The target was a DUF4242 domain-containing protein from Rhodobacterales, possibly a single domain of a longer chain. Its site was a mostly helical surface, with an acidic stretch lying beside one rich in arginine.

Target sequence: MSLQLLCRLDTTDPAALRAALSDDAEDQRNAGLSLLQLWTEDGANTLWCLFEANDRAKAEAWLQRAAADTHGRRAGVTGSQAHFLRTA

Starting design, an 89-residue minibinder: SKEEELFKIFVSLMKEAIKSGNAKAYIKLFVPFMATLGPKMSLETELIFANMIIKELEKKLKEKPNEELKAILVSMRSFRRRTLKEMAQ

Predicted starting complex, target first:
């Protein structure tokens, strides 16, 4: 079963964050991540991203870089969570 | 200033990690660097940082292949592209 990565991103600017995520596609691909689904949480300034992850270690390194990244901060990110998941 | 001195120290340490081929040491420095100085960097300073790191990575990778450092180079080129895009807005 493939590994998946589910991220919650709290943001003051959902549109800017969506654009920032799109601009990060090359780095996501480099980390073995493919975006499968993007949701806006109803009634909250929160985006949920589901990725297929084909390399756990690369995805973990990407999470470390992304959490510190100036581009996410400028897109208004105020908090994040990440969960590695497999289909039950 | 203290921030300028801290910037120089972090960048020097990251360059040394690259010169030694130590991708894990680089990442361990990059994260606190960005957490501490990232909020204070102008887009111009981000571009200077990205160019310095890319140059060091390119130099090291010409000397010796290293898959982990190559992944960092691709990531840093993406970072630079995004900084340039924001500067043009």
């Amino acid at each position: 079963m493939s590994l998946q990565l589910l991220c919650r991103l709290d943001t003051t600017d959902p549109a800017a964050l969506r654009a920032a995520l799109s601009d990060d596609a090359e780095d996501q691909r480099n980390a073995g991540l493919s975006l499968l689904q993007l949701w806006t949480e109803d009634g909250a300034n929160t985006l949920w991203c589901l990725f297929e992850a084909n390399d756990r270690a690369k995805a973990e390194a990407w999470l470390q870089r992304a959490a510190a990244d100036t581009h996410g901060r400028r897109a208004g990110v105020t908090g994040s969570q990440a969960h590695f998941l497999r289909t039950a | 200033s203290k921030e300028e001195e801290l910037f120089k120290i972090f960048v020097s340490l990251m360059k040394e990690a690259i010169k030694s081929g130590n991708a894990k040491a680089y990442i361990k420095l990059f994260v606190p660097f960005m957490a501490t100085l990232g909020p204070k960097m102008s887009l111009e300073t981000e571009l200077i940082f990205a160019n310095m790191i890319i140059k060091e990575l390119e130099k090291k990778l010409k000397e010796k292949p290293n898959e982990e450092l190559k992944a960092i180079l691709v990531s840093m080129r993406s970072f630079r592209r995004r900084t340039l895009k924001e500067m043009a807005q």

All structures here were computed, and each reported effect reflects how a predictive model rated the interface, with nothing measured.

The binder's second helix lay along target Q64, R65, A68, T70 and R73, and its third reached T70 and R74. Its fourth ran from target N30 past D27, D24 and D23 to H71. Each round mutated the current lead, the best design up to that point, beginning with the starting design.

## Round 1: position 78

The first mutation was S to A at position 78, where the binder's serine only grazed target D23 and D27. It was predicted to impair binding greatly, and the model could no longer place the binder reliably. A hydroxyl may suit these acidic neighbours better than a methyl, though such faint contacts hardly explain the loss.

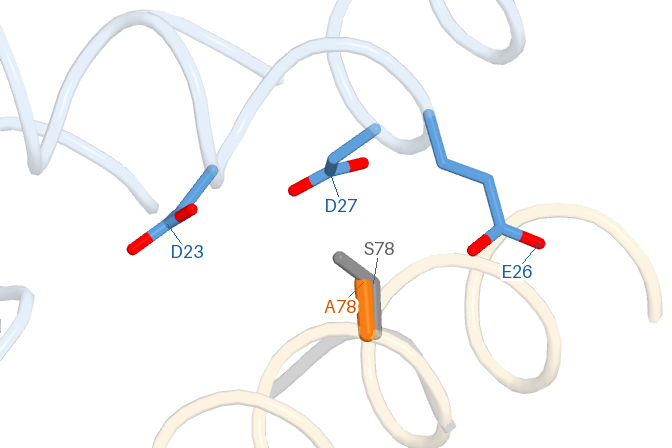
S to A at position 78, laid onto the earlier design's pose near target D23, E26 and D27, with the old side chain gray, the new one orange and target residues blue. Each close-up shows one of several predicted models, with close polar atoms joined by dashes; the text goes by what most predictions agree on, which may be fewer bonds.

## Round 2: positions 27 and 62

I to L at position 27 was paired with K to E at position 62. The isoleucine had brushed target A61 and Q64, while the lysine had no lasting contact. Predicted binding was essentially unchanged, and the pair was set aside. L27 rested against target R65, and E62 stayed clear of the interface.

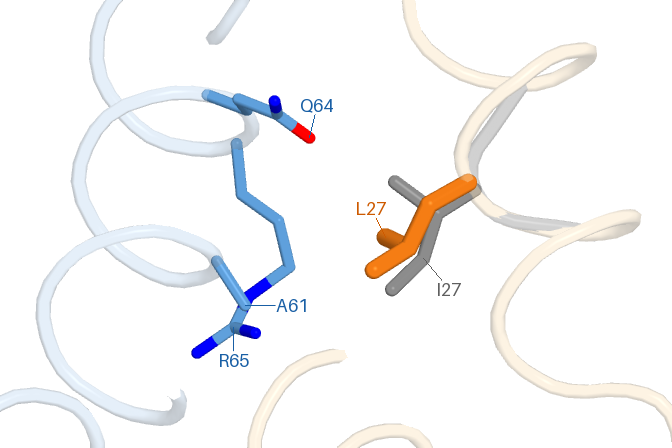
I to L at position 27, with target A61, Q64 and R65.

## Round 3: positions 79 and 85

F to L at position 79 replaced a ring lying against target D69 and H71, and K to P at position 85 removed a salt bridge to target D23. Together they were expected to reduce affinity sharply. No dependable pose emerged. Proline may have disrupted the fourth helix, but either mutation could have contributed.

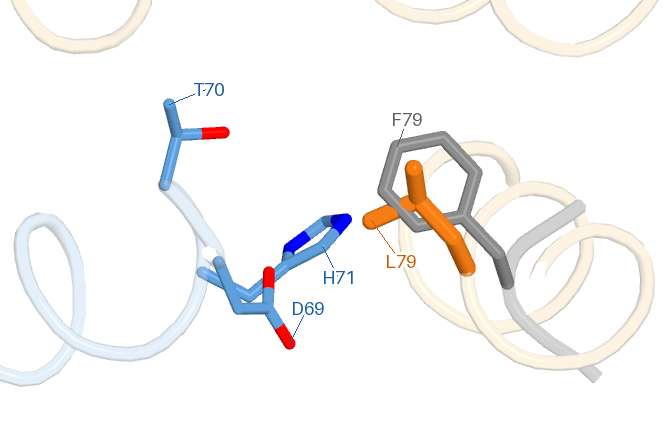
F to L at position 79, with target D69, T70 and H71.

## Round 4: position 85

K to M at position 85 changed only the lysine that leaned on target D23 and paired with its charge. The model predicted impaired binding and left the pose uncertain. Methionine has similar reach but no charge, which suggests that the salt bridge mattered.

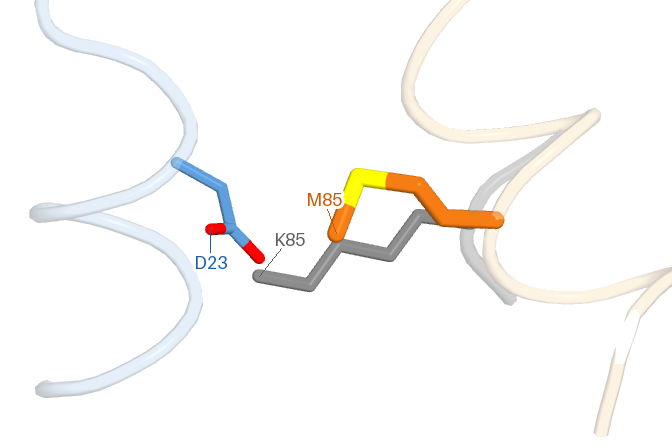
K to M at position 85, with target D23.

## Round 5: position 71

The next mutation was A to L at position 71, a residue that made a backbone hydrogen bond with target N30. This was expected to reduce affinity. The leucine touched N30 and target K58, but the hydrogen bond was gone, and binder F30 and F79 lost contact with target R65 and D69, respectively. The branched hydrophobic group may have nudged the binder out of position.

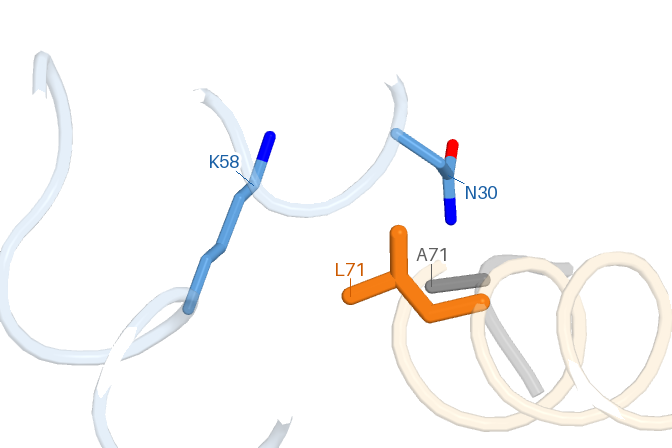
A to L at position 71, with target N30 and K58.

## Round 6: positions 43 and 71

L to M at position 43, at the fringe of target R74, accompanied A to L at position 71, beside target N30. Predicted binding was severely impaired, and no arrangement was convincing. Since L71 alone had cost less, the methionine probably added to the harm.

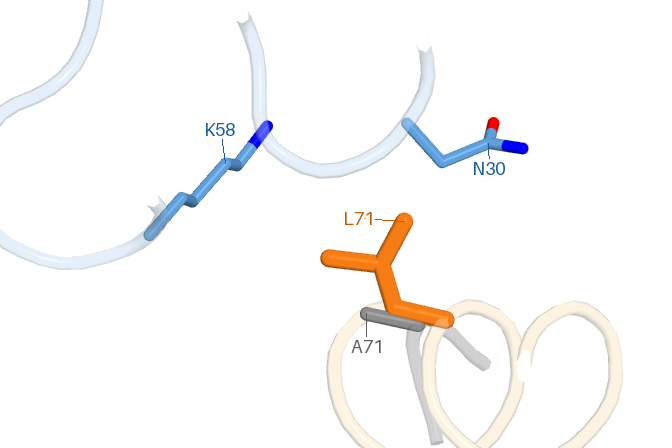
A to L at position 71, with target N30 and K58.

## Round 7: positions 27 and 39

This round combined I to L at position 27, loosely touching target A61 and Q64, with P to L at position 39, which rested on target R73. The pair was predicted to improve binding, and the variant became the current lead.

L27 met target R65, while L39 covered both T70 and R73. Binder M34 gained a backbone hydrogen bond to R73, although binder F79 left target D69. Leucine plausibly suited the threonine's methyl group and the arginine's hydrocarbon stem. Round 2 hinted that L27 contributed little, but neither mutation was tested alone.

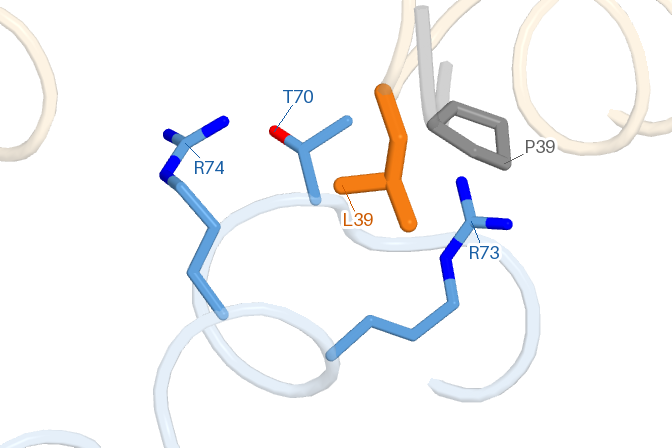
P to L at position 39, with target T70, R73 and R74.

## Round 8: position 39

L to D at position 39 put an acid where leucine had covered target T70 and R73. A large reduction in affinity was expected, so the leucine stayed. The aspartate formed a salt bridge with R73 but lost T70, and binder M34's backbone bond to R73 disappeared. An exposed charge pair apparently could not replace the nonpolar fit.

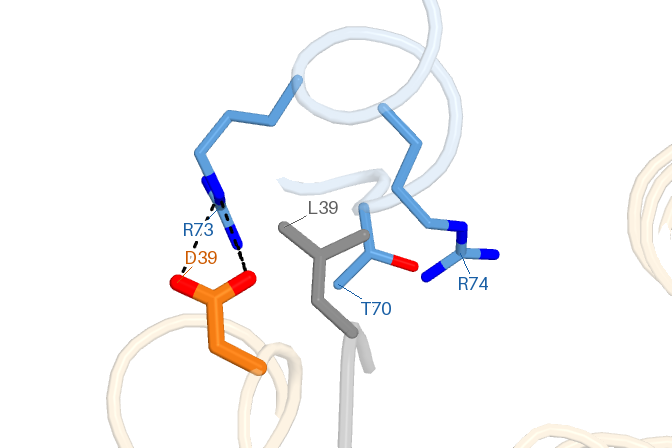
L to D at position 39, with target T70, R73 and R74.

## Round 9: positions 30 and 74

F to D at position 30 and V to S at position 74 exchanged side chains that lay against target R65 and N30, respectively. The combination was predicted to impair binding heavily, with no trustworthy pose. Losing hydrophobic bulk may have weakened the interface or the binder's fold, and the two effects could not be separated.

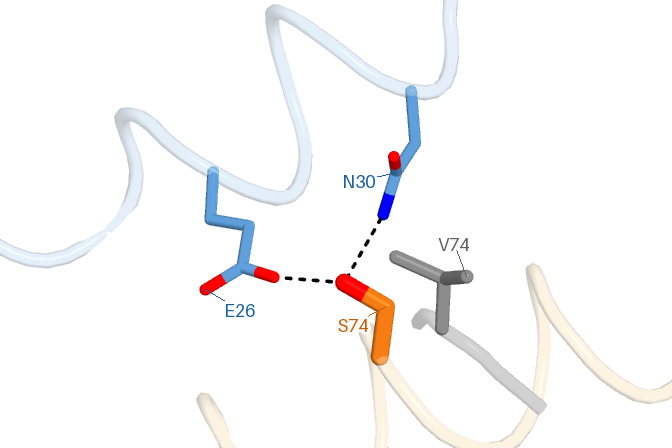
V to S at position 74, with target E26 and N30.

## Round 10: position 46

E to D at position 46 shortened a side chain that hydrogen-bonded to target T70 and H71 and formed a salt bridge with R74. Expected affinity fell steeply, and the docking became uncertain. The charge was the same, so glutamate's extra methylene was probably needed to reach these partners.

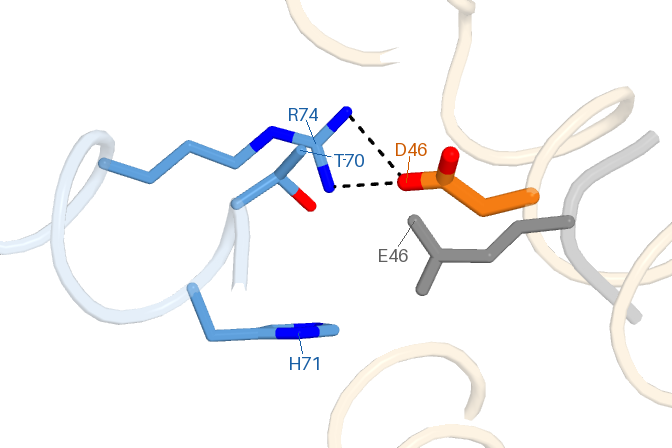
E to D at position 46, with target T70, H71 and R74.

## Round 11: position 79

F to K at position 79 replaced the aromatic ring resting on target H71. It was expected to enhance affinity and was carried into the current lead.

The lysine still lay along H71 and now hydrogen-bonded to both H71 and target T70. Binder E86 also gained a bond to H71, while binder E46 and T83 lost theirs. A hydrocarbon stem with a polar tip seemed to suit this spot, despite the nearby positive charge of target R74.

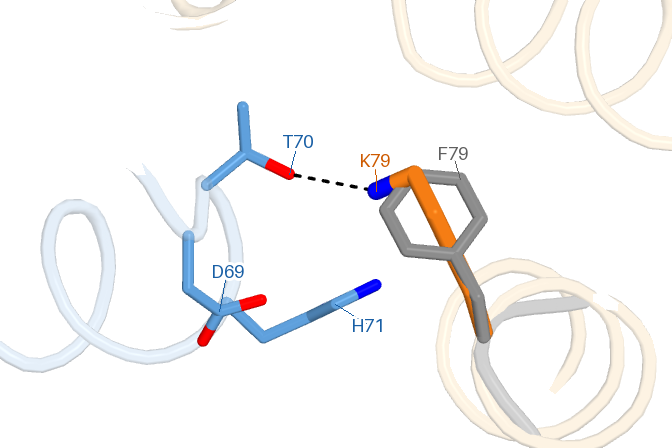
F to K at position 79, with target D69, T70 and H71.

## Round 12: positions 46 and 85

E to G at position 46 removed the side chain engaging target T70 and R74, and K to T at position 85 removed the one paired with target D23. The prediction was for greatly impaired binding, without a settled pose. Giving up both salt bridges was a likely cause, and glycine may also have loosened the third helix.

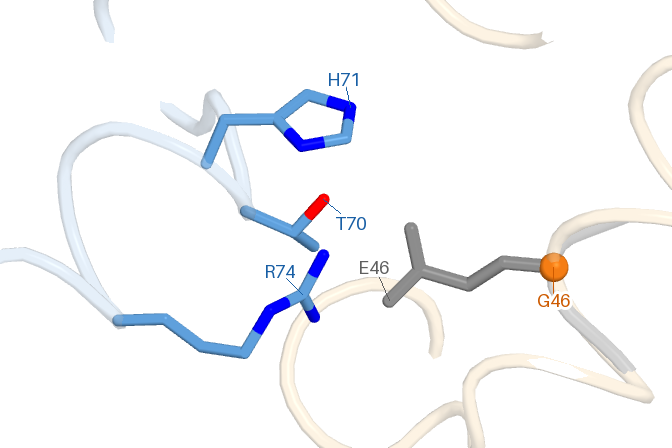
E to G at position 46, laid onto the earlier design's pose, with target T70, H71 and R74.

## Round 13: positions 82 and 85

R to K at position 82 came with K to R at position 85. The original arginine touched target D23 and H71 and paired with D24, while the lysine paired with D23. The swap was expected to reduce affinity substantially.

Both salt bridges survived, and K82 added one to target D69. However, binder V31 left target Q64, L39 left T70, and M34 lost its backbone bond to R73. The altered shapes may have tilted the binder, though neither mutation could be singled out.

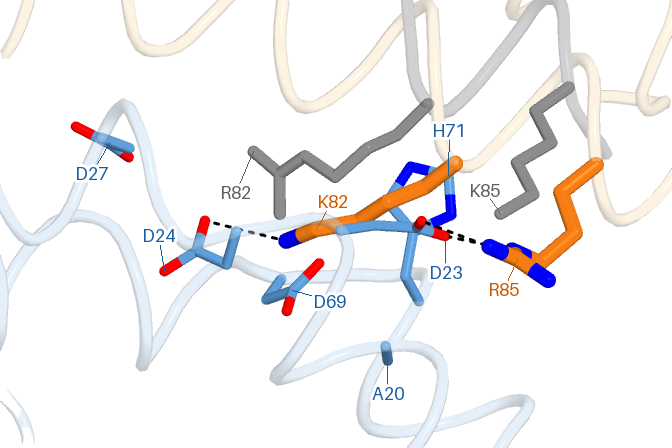
R to K at position 82 and K to R at position 85, with target D23, D24, D27, D69 and H71.

## Round 14: position 46

E to L at position 46 put a hydrocarbon in place of the acid bonded to target T70 and R74. Binding was predicted to be badly impaired, and the binder found no clear placement. Alongside the aspartate result, this suggested that the position needed both length and a carboxylate.

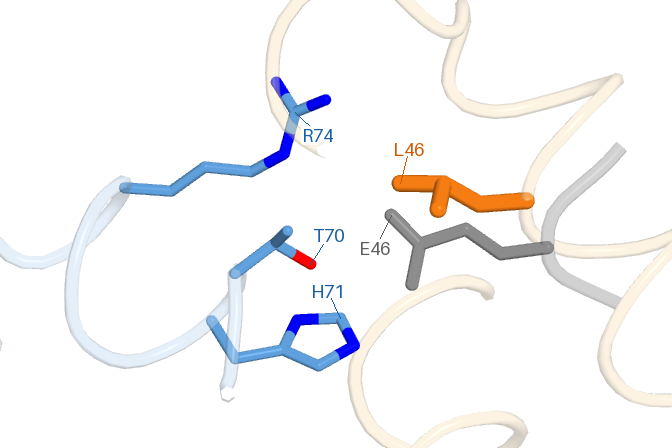
E to L at position 46, with target T70, H71 and R74.

## Round 15: position 71

A to D at position 71 returned to the residue whose backbone bonded with target N30. Expected affinity stayed about level, and the current lead kept its alanine. The aspartate hydrogen-bonded to N30 and formed a salt bridge with target K58. It seemed to fit this polar edge better than leucine had, though the cost of shedding water may have offset the new charge pair.

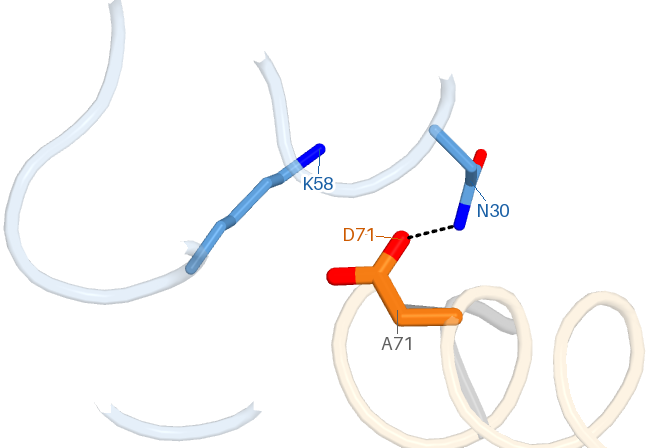
A to D at position 71, with target N30 and K58.

## Round 16: positions 31 and 43

V to M at position 31, which sat against target Q64, was joined by L to N at position 43, in marginal contact with target R74. These were predicted to impair binding severely, leaving the pose in doubt. Methionine may have crowded the interface, or asparagine may have weakened the packing between the binder's helices.

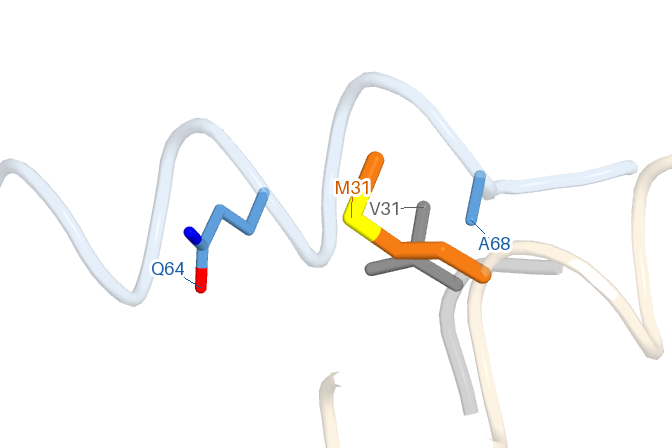
V to M at position 31, with target Q64 and A68.

## Round 17: position 39

L to R at position 39 again replaced the leucine spanning target T70 and R73. A marked reduction in affinity was predicted. The arginine touched R73, bringing like charges together, and no longer met T70. Repulsion probably played a part, but aspartate had also fared poorly and lost T70, pointing to a preference for a nonpolar side chain.

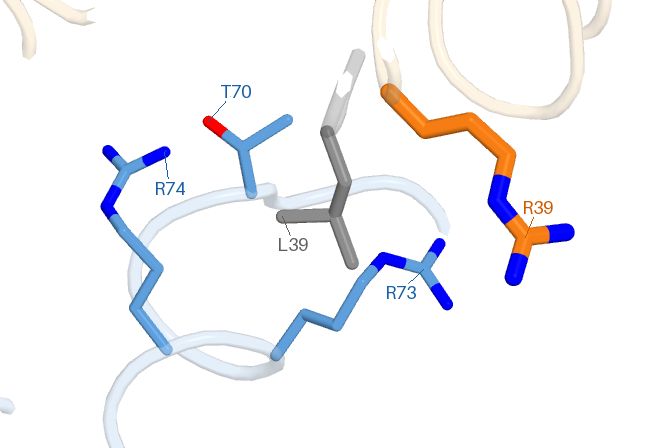
L to R at position 39, with target T70, R73 and R74.

## Round 18: position 32

P to A at position 32 changed a second-helix residue with no persistent target contact. The mutation was predicted to improve binding, giving a new current lead.

The alanine made no lasting contact either, but its neighbours shifted. Binder F30 and M34 reached target D69 and V31 reached A68, while M34 left T70. Proline lacks the backbone NH that a helix uses for hydrogen bonding, so its removal may have let this helix settle against the target.

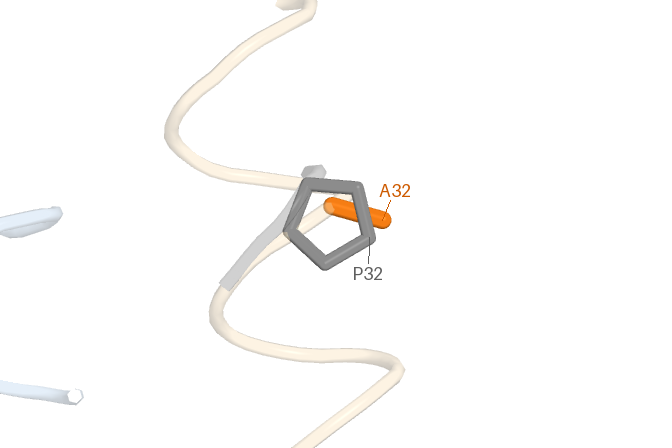
P to A at position 32, with no target residue close enough to be drawn.

## Round 19: position 34

M to R at position 34 altered a residue that nestled against target A68 and D69 and bonded through its backbone to R73. This was expected to reduce affinity drastically and was not kept. No credible pose remained. A bulky positive group probably fitted poorly against A68 and so close to R73.

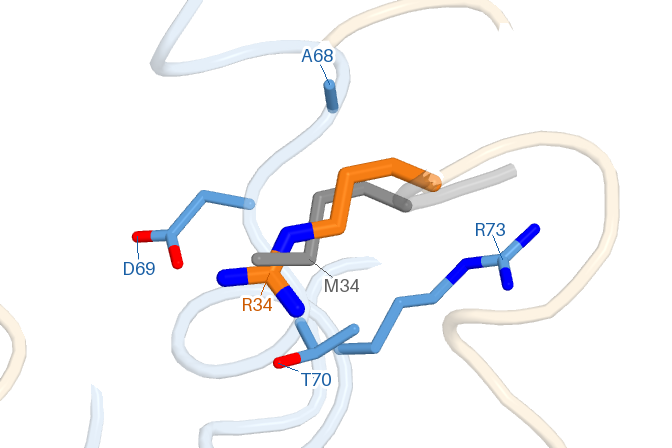
M to R at position 34, with target A68, D69, T70 and R73.

## What the predictions favored

The best design came from round 18 and carried I to L at position 27, P to A at position 32, P to L at position 39 and F to K at position 79. Its interface was modelled with confidence, and its predicted binding was greatly improved over the start.

Final design: SKEEELFKIFVSLMKEAIKSGNAKAYLKLFVAFMATLGLKMSLETELIFANMIIKELEKKLKEKPNEELKAILVSMRSKRRRTLKEMAQ

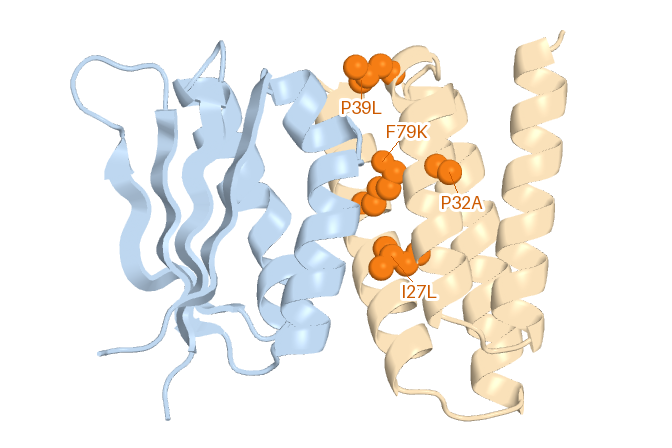
The whole final complex, with the target pale blue, the binder pale orange and side chains that differ from the start as orange spheres.

The predictions favored a nonpolar face on the binder's second helix, with L27, F30, V31, M34 and L39 covering the target from A61 to R73, and alanine over proline at position 32. On the polar side, they favored a full-length glutamate at position 46 for target T70 and R74, and lysine at 79, which in the final model engaged D69, T70 and H71. Binder R82 and K85 met target D24 and D23, and serine was preferred at 78. Binder S75, R81 and E86 added polar contacts but were never varied. Position 71 accepted alanine or aspartate.

The predictions argued against charge at positions 34 and 39, leucine at 71, a shortened or uncharged side chain at 46, and loss of the charge at 85. Exchanging R82 and K85 together was also disfavored. New salt bridges alone did not improve predicted binding, and the gains came with the second helix's nonpolar contacts preserved or extended.